# Antibody variants against the RNA-binding protein Hfq

The target is Hfq from Alphaproteobacteria: MADKQTSLQDLFLNALRKSKTPVTMFLVKGVKLQGIVTWFDNFSVLLRRDGQSQLIYKHAISTIMPSGPLDVEGIVDSIGENGSKNPGLQEIFLNAVRRQEENVTMFLVNGVMLQGGIVAFDLFCMLLQREGMSQLVYKHAVSTVQPAHPLNLADEQAAGDA

The starting antibody Fv, numbered sequentially along each chain, is: VH: QVQLVQSGAEVKKPGASVKVSCKAFGYNFTHYAIHWVRQAPGQGLEWVGWIDPFKGKTRYAQKFQGRVTMTRDTSISTAYMELSRLRSDDTAVYYCARLNFDYGEVTASWGQGTMVTVSS VL: DIQMTQSPSSVSASVGDRVTIACQASQYLYNALNWYQQRPGKAPQLLIYKASSLQSGVPSRFSGSGSGTDFTLTINSLQPEDFATYYCQQNLSYGLTFGGGTKLEIK

Backbone model:
């Protein structure tokens, strides 16, 4: 696979696996799971709690929330710029949110609302941060992303230094 | 058991500054934001701002922009709120609180409050 | 800024009565509304979050309802320990905003 950019999801999951940081995993159907990420691949995550392991399919996951703050700057630095040659609407929109440091409300398909800033994203995930707490949000769980204030999409290039 | 313990009551003259402390016990201090909320005598609750103790990031209510500074010392698990250019309508009880309402994970722990009196 | 309007500002009721307190938001909150109880001389305590979910340890006589801009706190079968002031608080934006409060006096 040609590597155009490093995956936010892989950096986040790998950091959790290496650090053994406890997480709360919120599923699409509202179930909450807790444990330590011990393994993952393209389709699934292995979560361990009290000597027992569960295989969770990524399509069933809404968010993964570590038990504490995450060094977001380190993850963002490892990813670099989100910049395809012909960015679609989603990439333009999410870059504007990130670069303008705009607060958003994310409405999940299961009716949950999340609030925060989008500090990184990749093809499948967004990293949402609020009041020092971070969580990885799977895009398949999201119905809408609503900024607190109107975005300036015309100035996306001018915001690229943010 | 989560506990937030605040510094004692203060009496100040108009134009002075006050710095209230909030020491956290029973949890990892850098993992949760600290909110500051005040209550003037006989009045309701008014949000002042919050601080993320991990990186020191802050957000202040618009009313207090330019007059409030929130800081922390992670080595002693203590948050601080400093309010400058005090006036008589700043007389209030100032609370620190650990409030988290994300994704249905709700915690709400409040300090005992610090009375700040501003009088000539 | 989201403004929160509570009514009534005070209410006097007897033990066993049913009491309702209303809260209106200046913007659509969905379910991002909390209710607090504050006893005299004490810090506020969370009663209800996300409009209708009871905090652990809160008696079932308390309930919350509503969504959007109009919310209600209900106390069924009022008890003497319910003498307090009640506040609604929005949790949609980063800045928290509280209602003006409703003082409940027991007769």
């Amino acid at each position: 696979m040609a590597d155009k950019q490093t995956s936010l999801q892989d950096l986040f999951l790998n950091a959790l696996r290496k650090s053994k940081t406890p997480v709360t995993m919120f599923l699409v159907k509202g179930v909450k799971l807790q444990g330590i990420v011990t393994w993952f691949d393209n389709f699934s995550v292995l979560l361990r709690r009290d000597g027992q392991s569960q295989l969770i399919y990524k399509h069933a996951i809404s968010t993964i929330m570590p038990s504490g703050p995450l060094d977001v700057e380190g993850i963002v630095d490892s990813i670099g710029e989100n910049g395809s040659k012909n960015p679609g609407l989603q990439e333009i929109f999410l870059n504007a949110v990130r670069r303008q440091e705009e607060n958003v409300t994310m409405f999940l398909v299961n009716g949950v609302m999340l609030q925060g800033g989008i500090v990184a994203f990749d093809l499948f995930c967004m990293l949402l941060q609020r009041e020092g707490m971070s969580q990885l949000v799977y895009k398949h769980a999201v119905s809408t992303v609503q900024p607190a204030h109107p975005l300036n999409l015309a100035d996306e290039q001018a915001a690229g230094d943010a | 058991q989560v506990q937030l313990v605040q510094s004692g009551a203060e009496v100040k003259k108009p134009g002075a500054s006050v710095k209230v402390s909030c020491k956290a016990f029973g949890y990892n201090f850098t993992h949760y934001a600290i909110h500051w909320v005040r209550q003037a005598p006989g009045q309701g609750l008014e949000w002042v701002g919050w601080i993320d103790p991990f990186k020191g990031k802050t957000r202040y209510a618009q009313k207090f922009q330019g007059r409030v500074t929130m800081t922390r010392d992670t080595s002693i698990s203590t948050a601080y709120m400093e309010l400058s250019r005090l006036r008589s309508d700043d007389t209030a009880v100032y609370y620190c609180a650990r409030l988290n309402f994300d994704y249905g994970e709700v915690t709400a722990s409040w300090g005992q409050g610090t009375m700040v009196t501003v009088s000539s | 800024d989201i403004q929160m309007t509570q009514s009534p500002s005070s209410v006097s009721a007897s033990v066993g009565d049913r009491v309702t307190i209303a809260c209106q938001a200046s913007q659509y909150l969905y379910n991002a509304l909390n209710w607090y109880q504050q006893r005299p001389g004490k810090a506020p305590q969370l009663l209800i979050y996300k409009a209708s979910s009871l905090q652990s340890g809160v008696p079932s006589r308390f309930s919350g309802s509503g969504s959007g801009t109009d919310f209600t706190l209900t106390i069924n079968s009022l008890q003497p320990e319910d003498f307090a002031t009640y506040y609604c608080q929005q949790n949609l934006s980063y800045g928290l905003t509280f209602g003006g409060g409703t003082k409940l006096e027991i007769k």

All structures and binding effects described here are predicted by computation, and none is measured in a laboratory.

## Heavy-chain D52Y

Q: With the starting design as the template, what does heavy-chain D52Y do?

A: Predicted affinity rises sharply, and this variant becomes the template. In CDR-H2, aspartate touches only target G132, whereas tyrosine also reaches M133. The ring probably covers this glycine and methionine better, and it removes a negative charge near target E131. Heavy-chain H31 also moves its hydrogen bond from the backbone of target S67 to that of P66.

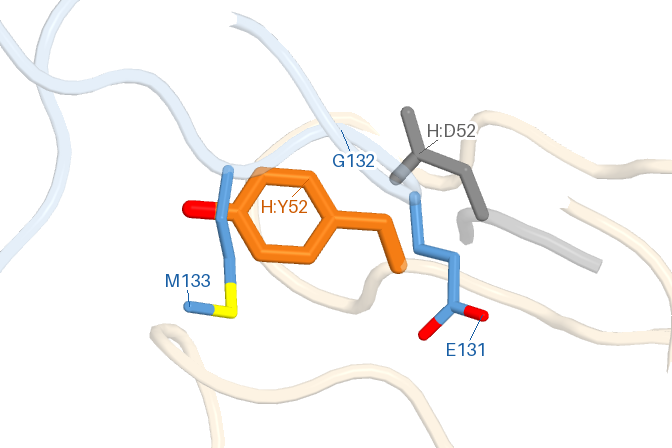
Heavy-chain D52Y beside target E131, G132 and M133, with the old side chain gray, the new one orange and the target blue. In every panel, a dashed line is a polar contact in that particular model; the description keeps to bonds found in a majority of the models.

## Light-chain N31I

Q: What follows from light-chain N31I in CDR-L1?

A: Predicted affinity is about the same, so the template keeps asparagine. Both side chains rest against target M113, and the more hydrophobic one brings no evident advantage, even with an added contact between light-chain Y94 and target N103.

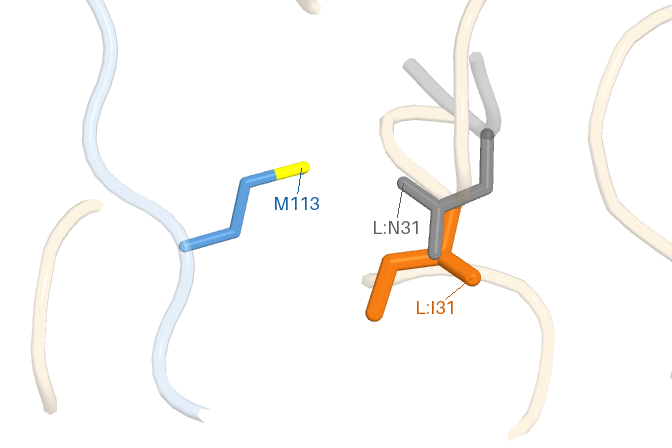
Light-chain N31I beside target M113.

## Heavy-chain Y52N

Q: How does heavy-chain Y52N compare with the template?

A: It is a far poorer predicted binder, and tyrosine stays. Asparagine still touches target G132 and adds a hydrogen bond to the E131 backbone, but it loses M133. Heavy-chain H31 returns from target P66 to S67. The new hydrogen bond apparently cannot make up for the surface that the ring covers.

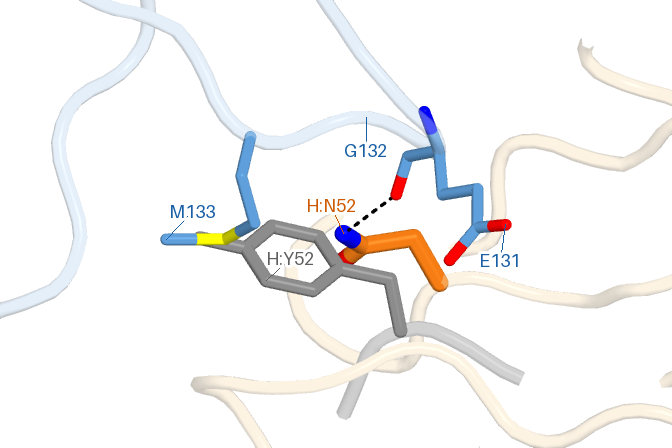
Heavy-chain Y52N with target E131, G132 and M133.

## Light-chain G95P and L96Y

Q: What happens when light-chain G95P and L96Y are made together?

A: The calculation favors the pair, and both enter the template. Neither original CDR-L3 residue makes lasting contact with the target. Light-chain Y96 now hydrogen-bonds to target R130 and E131, using a hydroxyl that leucine lacks. Proline makes no steady contact either, though it could stiffen the loop. The new bonds are a plausible cause, but neither change is tested alone.

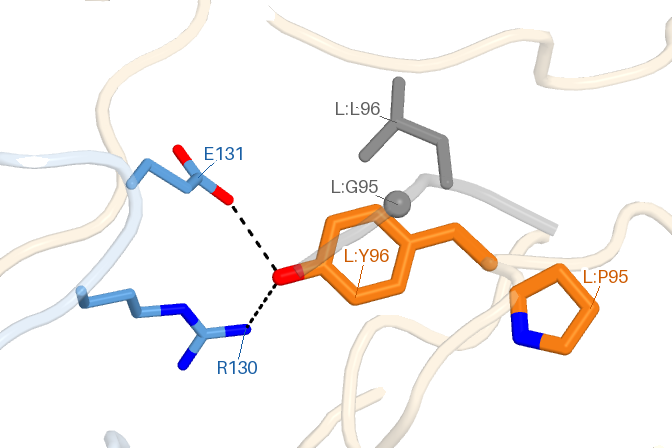
Light-chain G95P and L96Y with target R130 and E131.

## Heavy-chain Y52N with light-chain P95 and Y96

Q: How does heavy-chain Y52N fare on this template?

A: Predicted affinity falls, and tyrosine is retained. Asparagine again trades contact with target M133 for a bond to the E131 backbone. Heavy-chain H31 also loses its bonds to the backbone of target P66 and G68, and heavy-chain D102 leaves target M65. A loss on both templates suggests that the ring itself matters.

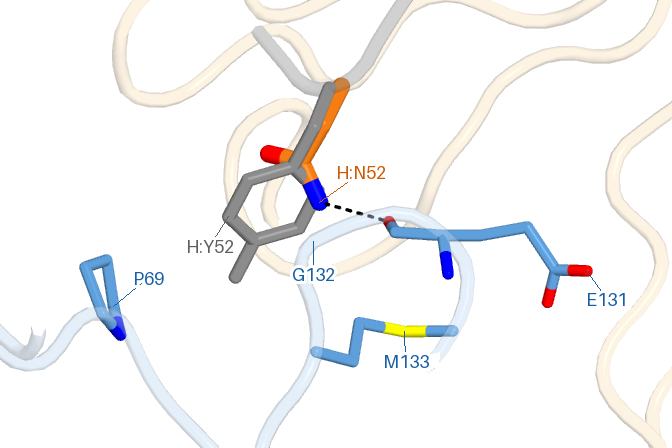
Heavy-chain Y52N among target P69, E131, G132 and M133.

## Heavy-chain L99I

Q: Does heavy-chain L99I in CDR-H3 make a difference?

A: The calculation has no clear preference, so leucine remains. Leucine only grazes target E131, and isoleucine has no consistent partner. Elsewhere, heavy-chain F101 meets target R130 and light-chain Y94 bonds to target E131, without a net benefit.

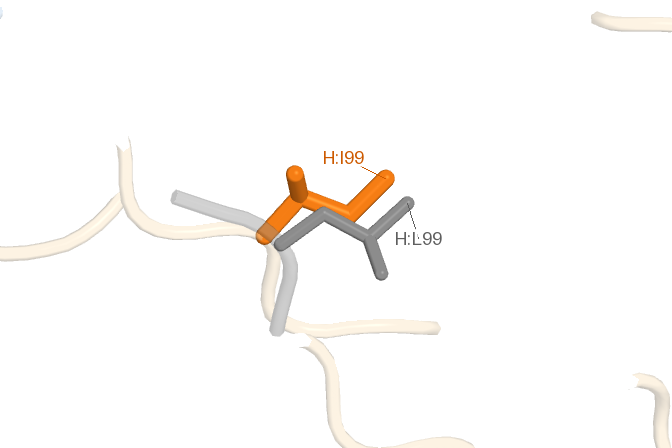
Heavy-chain L99I, with no target residue near enough to draw.

## Heavy-chain Y32H

Q: What is the effect of heavy-chain Y32H in CDR-H1?

A: Predicted affinity holds level, and the template is unchanged. Tyrosine lies against target M133, while the smaller histidine only brushes it. Heavy-chain Y52 gains contact with target E131, which may offset that loss.

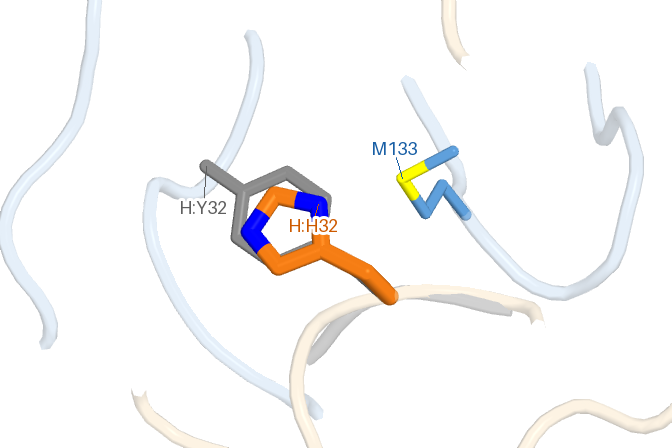
Heavy-chain Y32H next to target M133.

## Light-chain Y30F

Q: What comes of removing a CDR-L1 hydroxyl with light-chain Y30F?

A: The variant is about as likely to bind, by the model, and is not carried forward. Either ring sits against target strand residues T105, F107 and Q146, so the hydroxyl seems dispensable. Heavy-chain D102 loses contact with target M65 at no apparent cost.

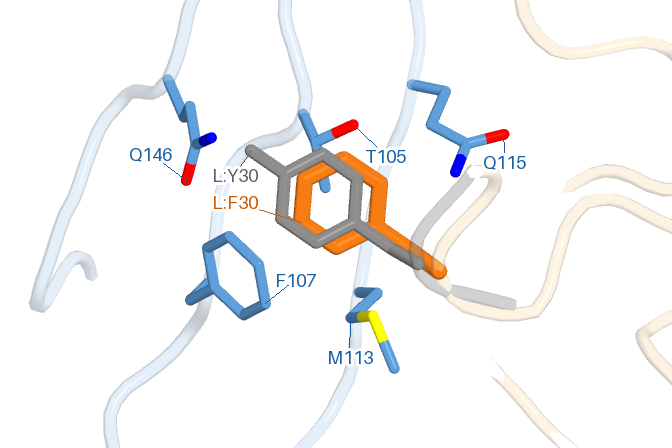
Light-chain Y30F with target T105, F107, M113, Q115 and Q146.

## Heavy-chain W50M

Q: How does the design respond to heavy-chain W50M in CDR-H2?

A: It is far less likely to bind, by the model, so tryptophan stays. In the template, the indole ring presses against target E131. The variant cannot be placed reliably on the target, which leaves its contacts unknown. A flexible methionine may be unable to supply the broad, rigid surface of tryptophan.

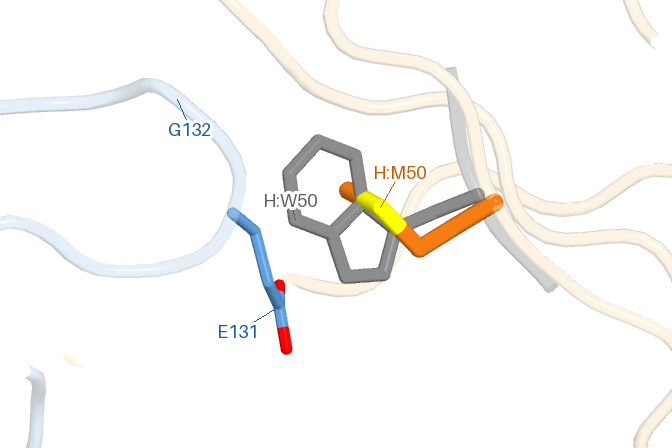
Heavy-chain W50M, overlaid on the template's pose, near target E131 and G132.

## Heavy-chain N100L

Q: What does heavy-chain N100L do in CDR-H3?

A: Predicted affinity is essentially unchanged, and asparagine is kept. Leucine settles against target M133, which asparagine only skims in this template. Although leucine suits a methionine chemically, the closer contact yields no clear gain.

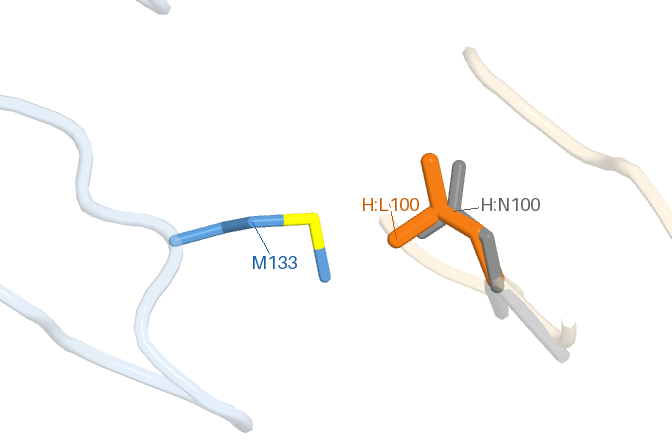
Heavy-chain N100L beside target M133.

## Heavy-chain D102N

Q: What happens when heavy-chain D102N removes a charge from CDR-H3?

A: The variant is a better predicted binder and becomes the template. Both residues touch target M65, and the differences appear around target E131. Heavy-chain Y52 and light-chain Y96 now lean against it and light-chain Y94 hydrogen-bonds to it, while heavy-chain H35 loses its bond there. A neutral amide may be easier to bury beside methionine, and may let the neighbouring loops close around the glutamate.

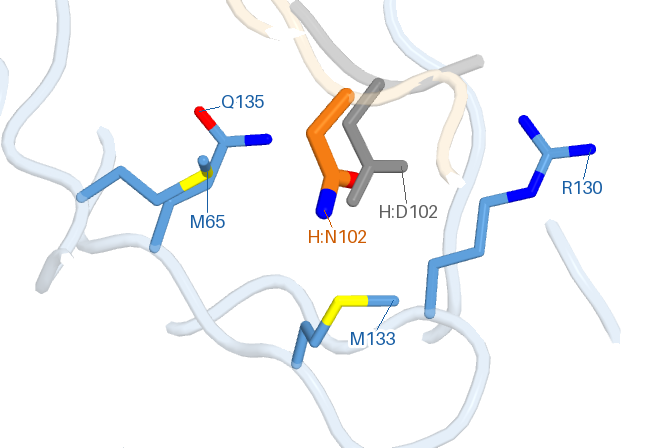
Heavy-chain D102N with target M65, R130, M133 and Q135.

## Heavy-chain L99M and N102D

Q: How do heavy-chain L99M and N102D fare together?

A: The calculation disfavors them, and neither is adopted. At heavy-chain position 99, a glancing contact shifts from target M133 to E131. The restored aspartate exchanges contact with target M65 for a salt bridge to R130, and light-chain Y94 loses its bond to target E131. The result fits the preference for asparagine just seen, despite the salt bridge, but methionine may share responsibility.

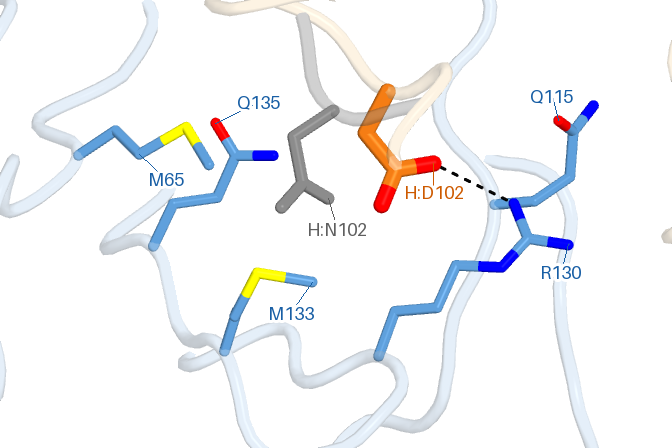
Heavy-chain N102D with target M65, Q115, R130, M133 and Q135.

## Heavy-chain W50T

Q: What is the result of heavy-chain W50T?

A: Predicted affinity falls steeply, and the template keeps tryptophan. Threonine does not maintain the contact with target E131. Heavy-chain H35 loses that residue too, and heavy-chain H31 loses its contact with target S67 and its bond to G68. New interactions, including a salt bridge from heavy-chain R59 to target E101, do not compensate. Together with W50M, this suggests that the large ring supports the surrounding interface.

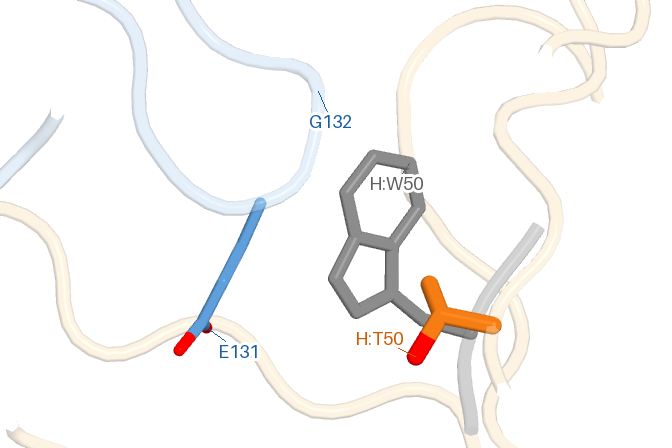
Heavy-chain W50T near target E131 and G132.

## Light-chain N91D

Q: What does adding a charge to CDR-L3 with light-chain N91D do?

A: It gives a comparable predicted binder, so the template stands. Aspartate keeps the backbone hydrogen bond to target R130 and adds close contact and a salt bridge. However, light-chain Y30 loses target T105, and light-chain N31 loses its bond to target Q115. These losses, or the cost of stripping water from the charges, may cancel the gain.

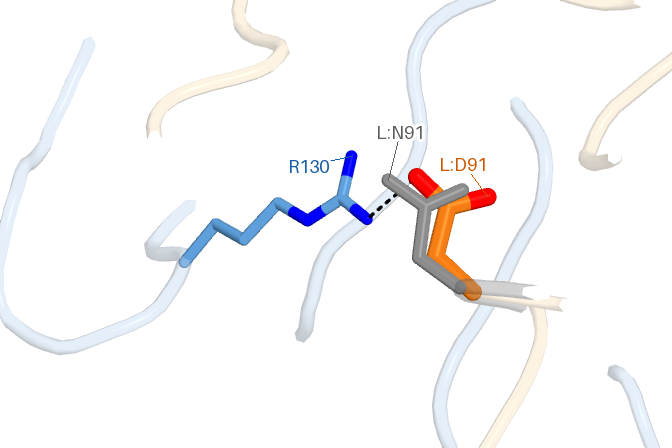
Light-chain N91D beside target R130.

## Light-chain Y30F with heavy-chain N102

Q: How does light-chain Y30F behave now that the template carries heavy-chain N102?

A: Predicted affinity again stays about level, and tyrosine remains. Phenylalanine preserves the contacts with target T105, F107 and Q146, supporting the inference that this patch has little use for the hydroxyl.

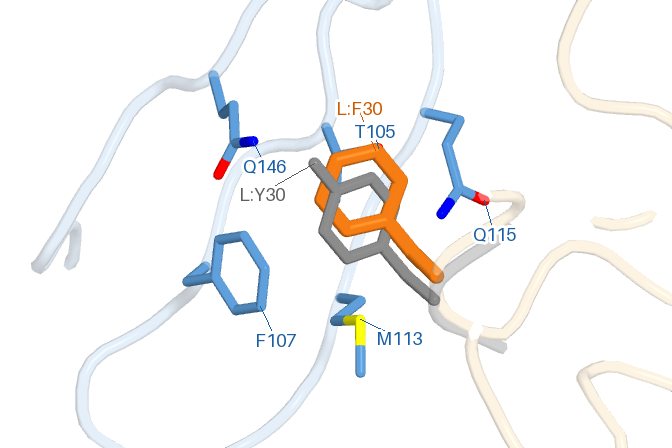
Light-chain Y30F among target T105, F107, M113, Q115 and Q146.

## Heavy-chain H31V and K57N

Q: What follows from combining heavy-chain H31V and K57N?

A: The variant is a poorer predicted binder and is set aside. In CDR-H1, valine still touches target G68 and P69, but lacks histidine's contact with S67 and its bond to the G68 backbone. In CDR-H2, lysine's hydrogen bond to target Q129 gives way to a faint contact between asparagine and G132. Light-chain Y94 also loses its bond to target E131.

The lost polar interactions probably outweigh the contacts that heavy-chain Y103 gains with target T63, L108 and N110, though the cost cannot be assigned to either change alone.

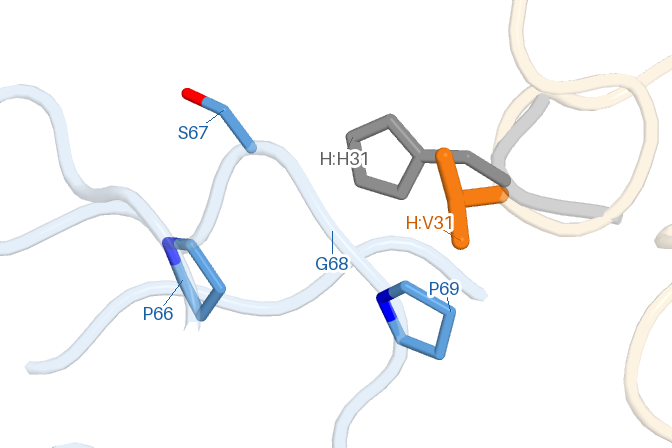
Heavy-chain H31V along target P66, S67, G68 and P69.

## Heavy-chain T30M

Q: What does a longer CDR-H1 side chain do in heavy-chain T30M?

A: The calculation rates the two about equally, and threonine stays. Each only brushes target P69, so the extra length seems to find nothing more to engage.

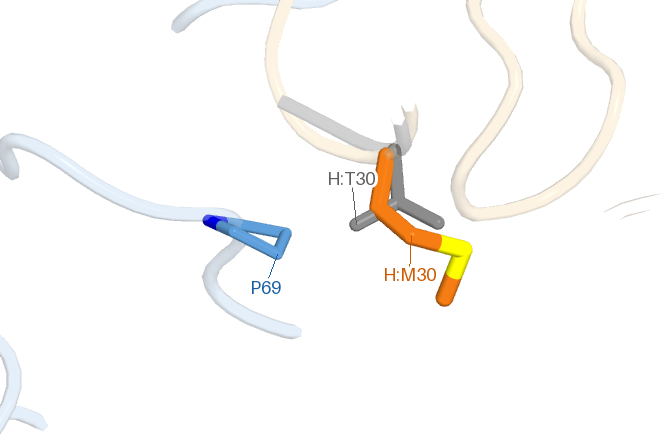
Heavy-chain T30M near target P69.

## Heavy-chain D52Y and D102N with light-chain G95P and L96Y

The best design of the series carries these four changes. It is a far better predicted binder than the start, and its interface is modelled with confidence.

Its sequence is: VH: QVQLVQSGAEVKKPGASVKVSCKAFGYNFTHYAIHWVRQAPGQGLEWVGWIYPFKGKTRYAQKFQGRVTMTRDTSISTAYMELSRLRSDDTAVYYCARLNFNYGEVTASWGQGTMVTVSS VL: DIQMTQSPSSVSASVGDRVTIACQASQYLYNALNWYQQRPGKAPQLLIYKASSLQSGVPSRFSGSGSGTDFTLTINSLQPEDFATYYCQQNLSYPYTFGGGTKLEIK

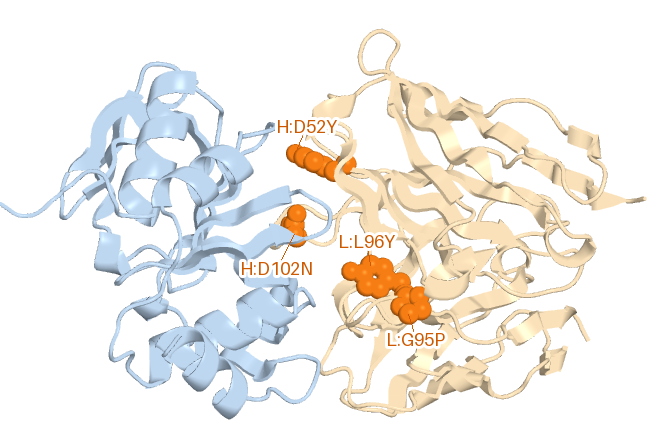
The whole complex, with Hfq pale blue, the antibody pale orange and the side chains that differ from the start as orange spheres.

## What Hfq wants from a binder

The predictions favor aromatic side chains around target R130 to M133. The strongest evidence is for tryptophan at heavy-chain 50, against target E131, and tyrosine at heavy-chain 52, spanning target E131 to M133. Light-chain Y96, favored together with P95, joins light-chain Y94 in hydrogen-bonding to that glutamate. At heavy-chain 102, beside target M65, neutral asparagine is preferred to aspartate.

Farther out, the predictions favor keeping the pair of heavy-chain H31 and K57, which bond to target G68 and Q129. Light-chain 30 accepts tyrosine or phenylalanine against target F107.

The changes to avoid, by the model, are smaller, nonaromatic residues at heavy-chain 50 and 52. Extra hydrophobicity at light-chain 31 or heavy-chain 30 and 100 brings no clear benefit, and neither variant that adds a salt bridge to target R130 raises predicted affinity.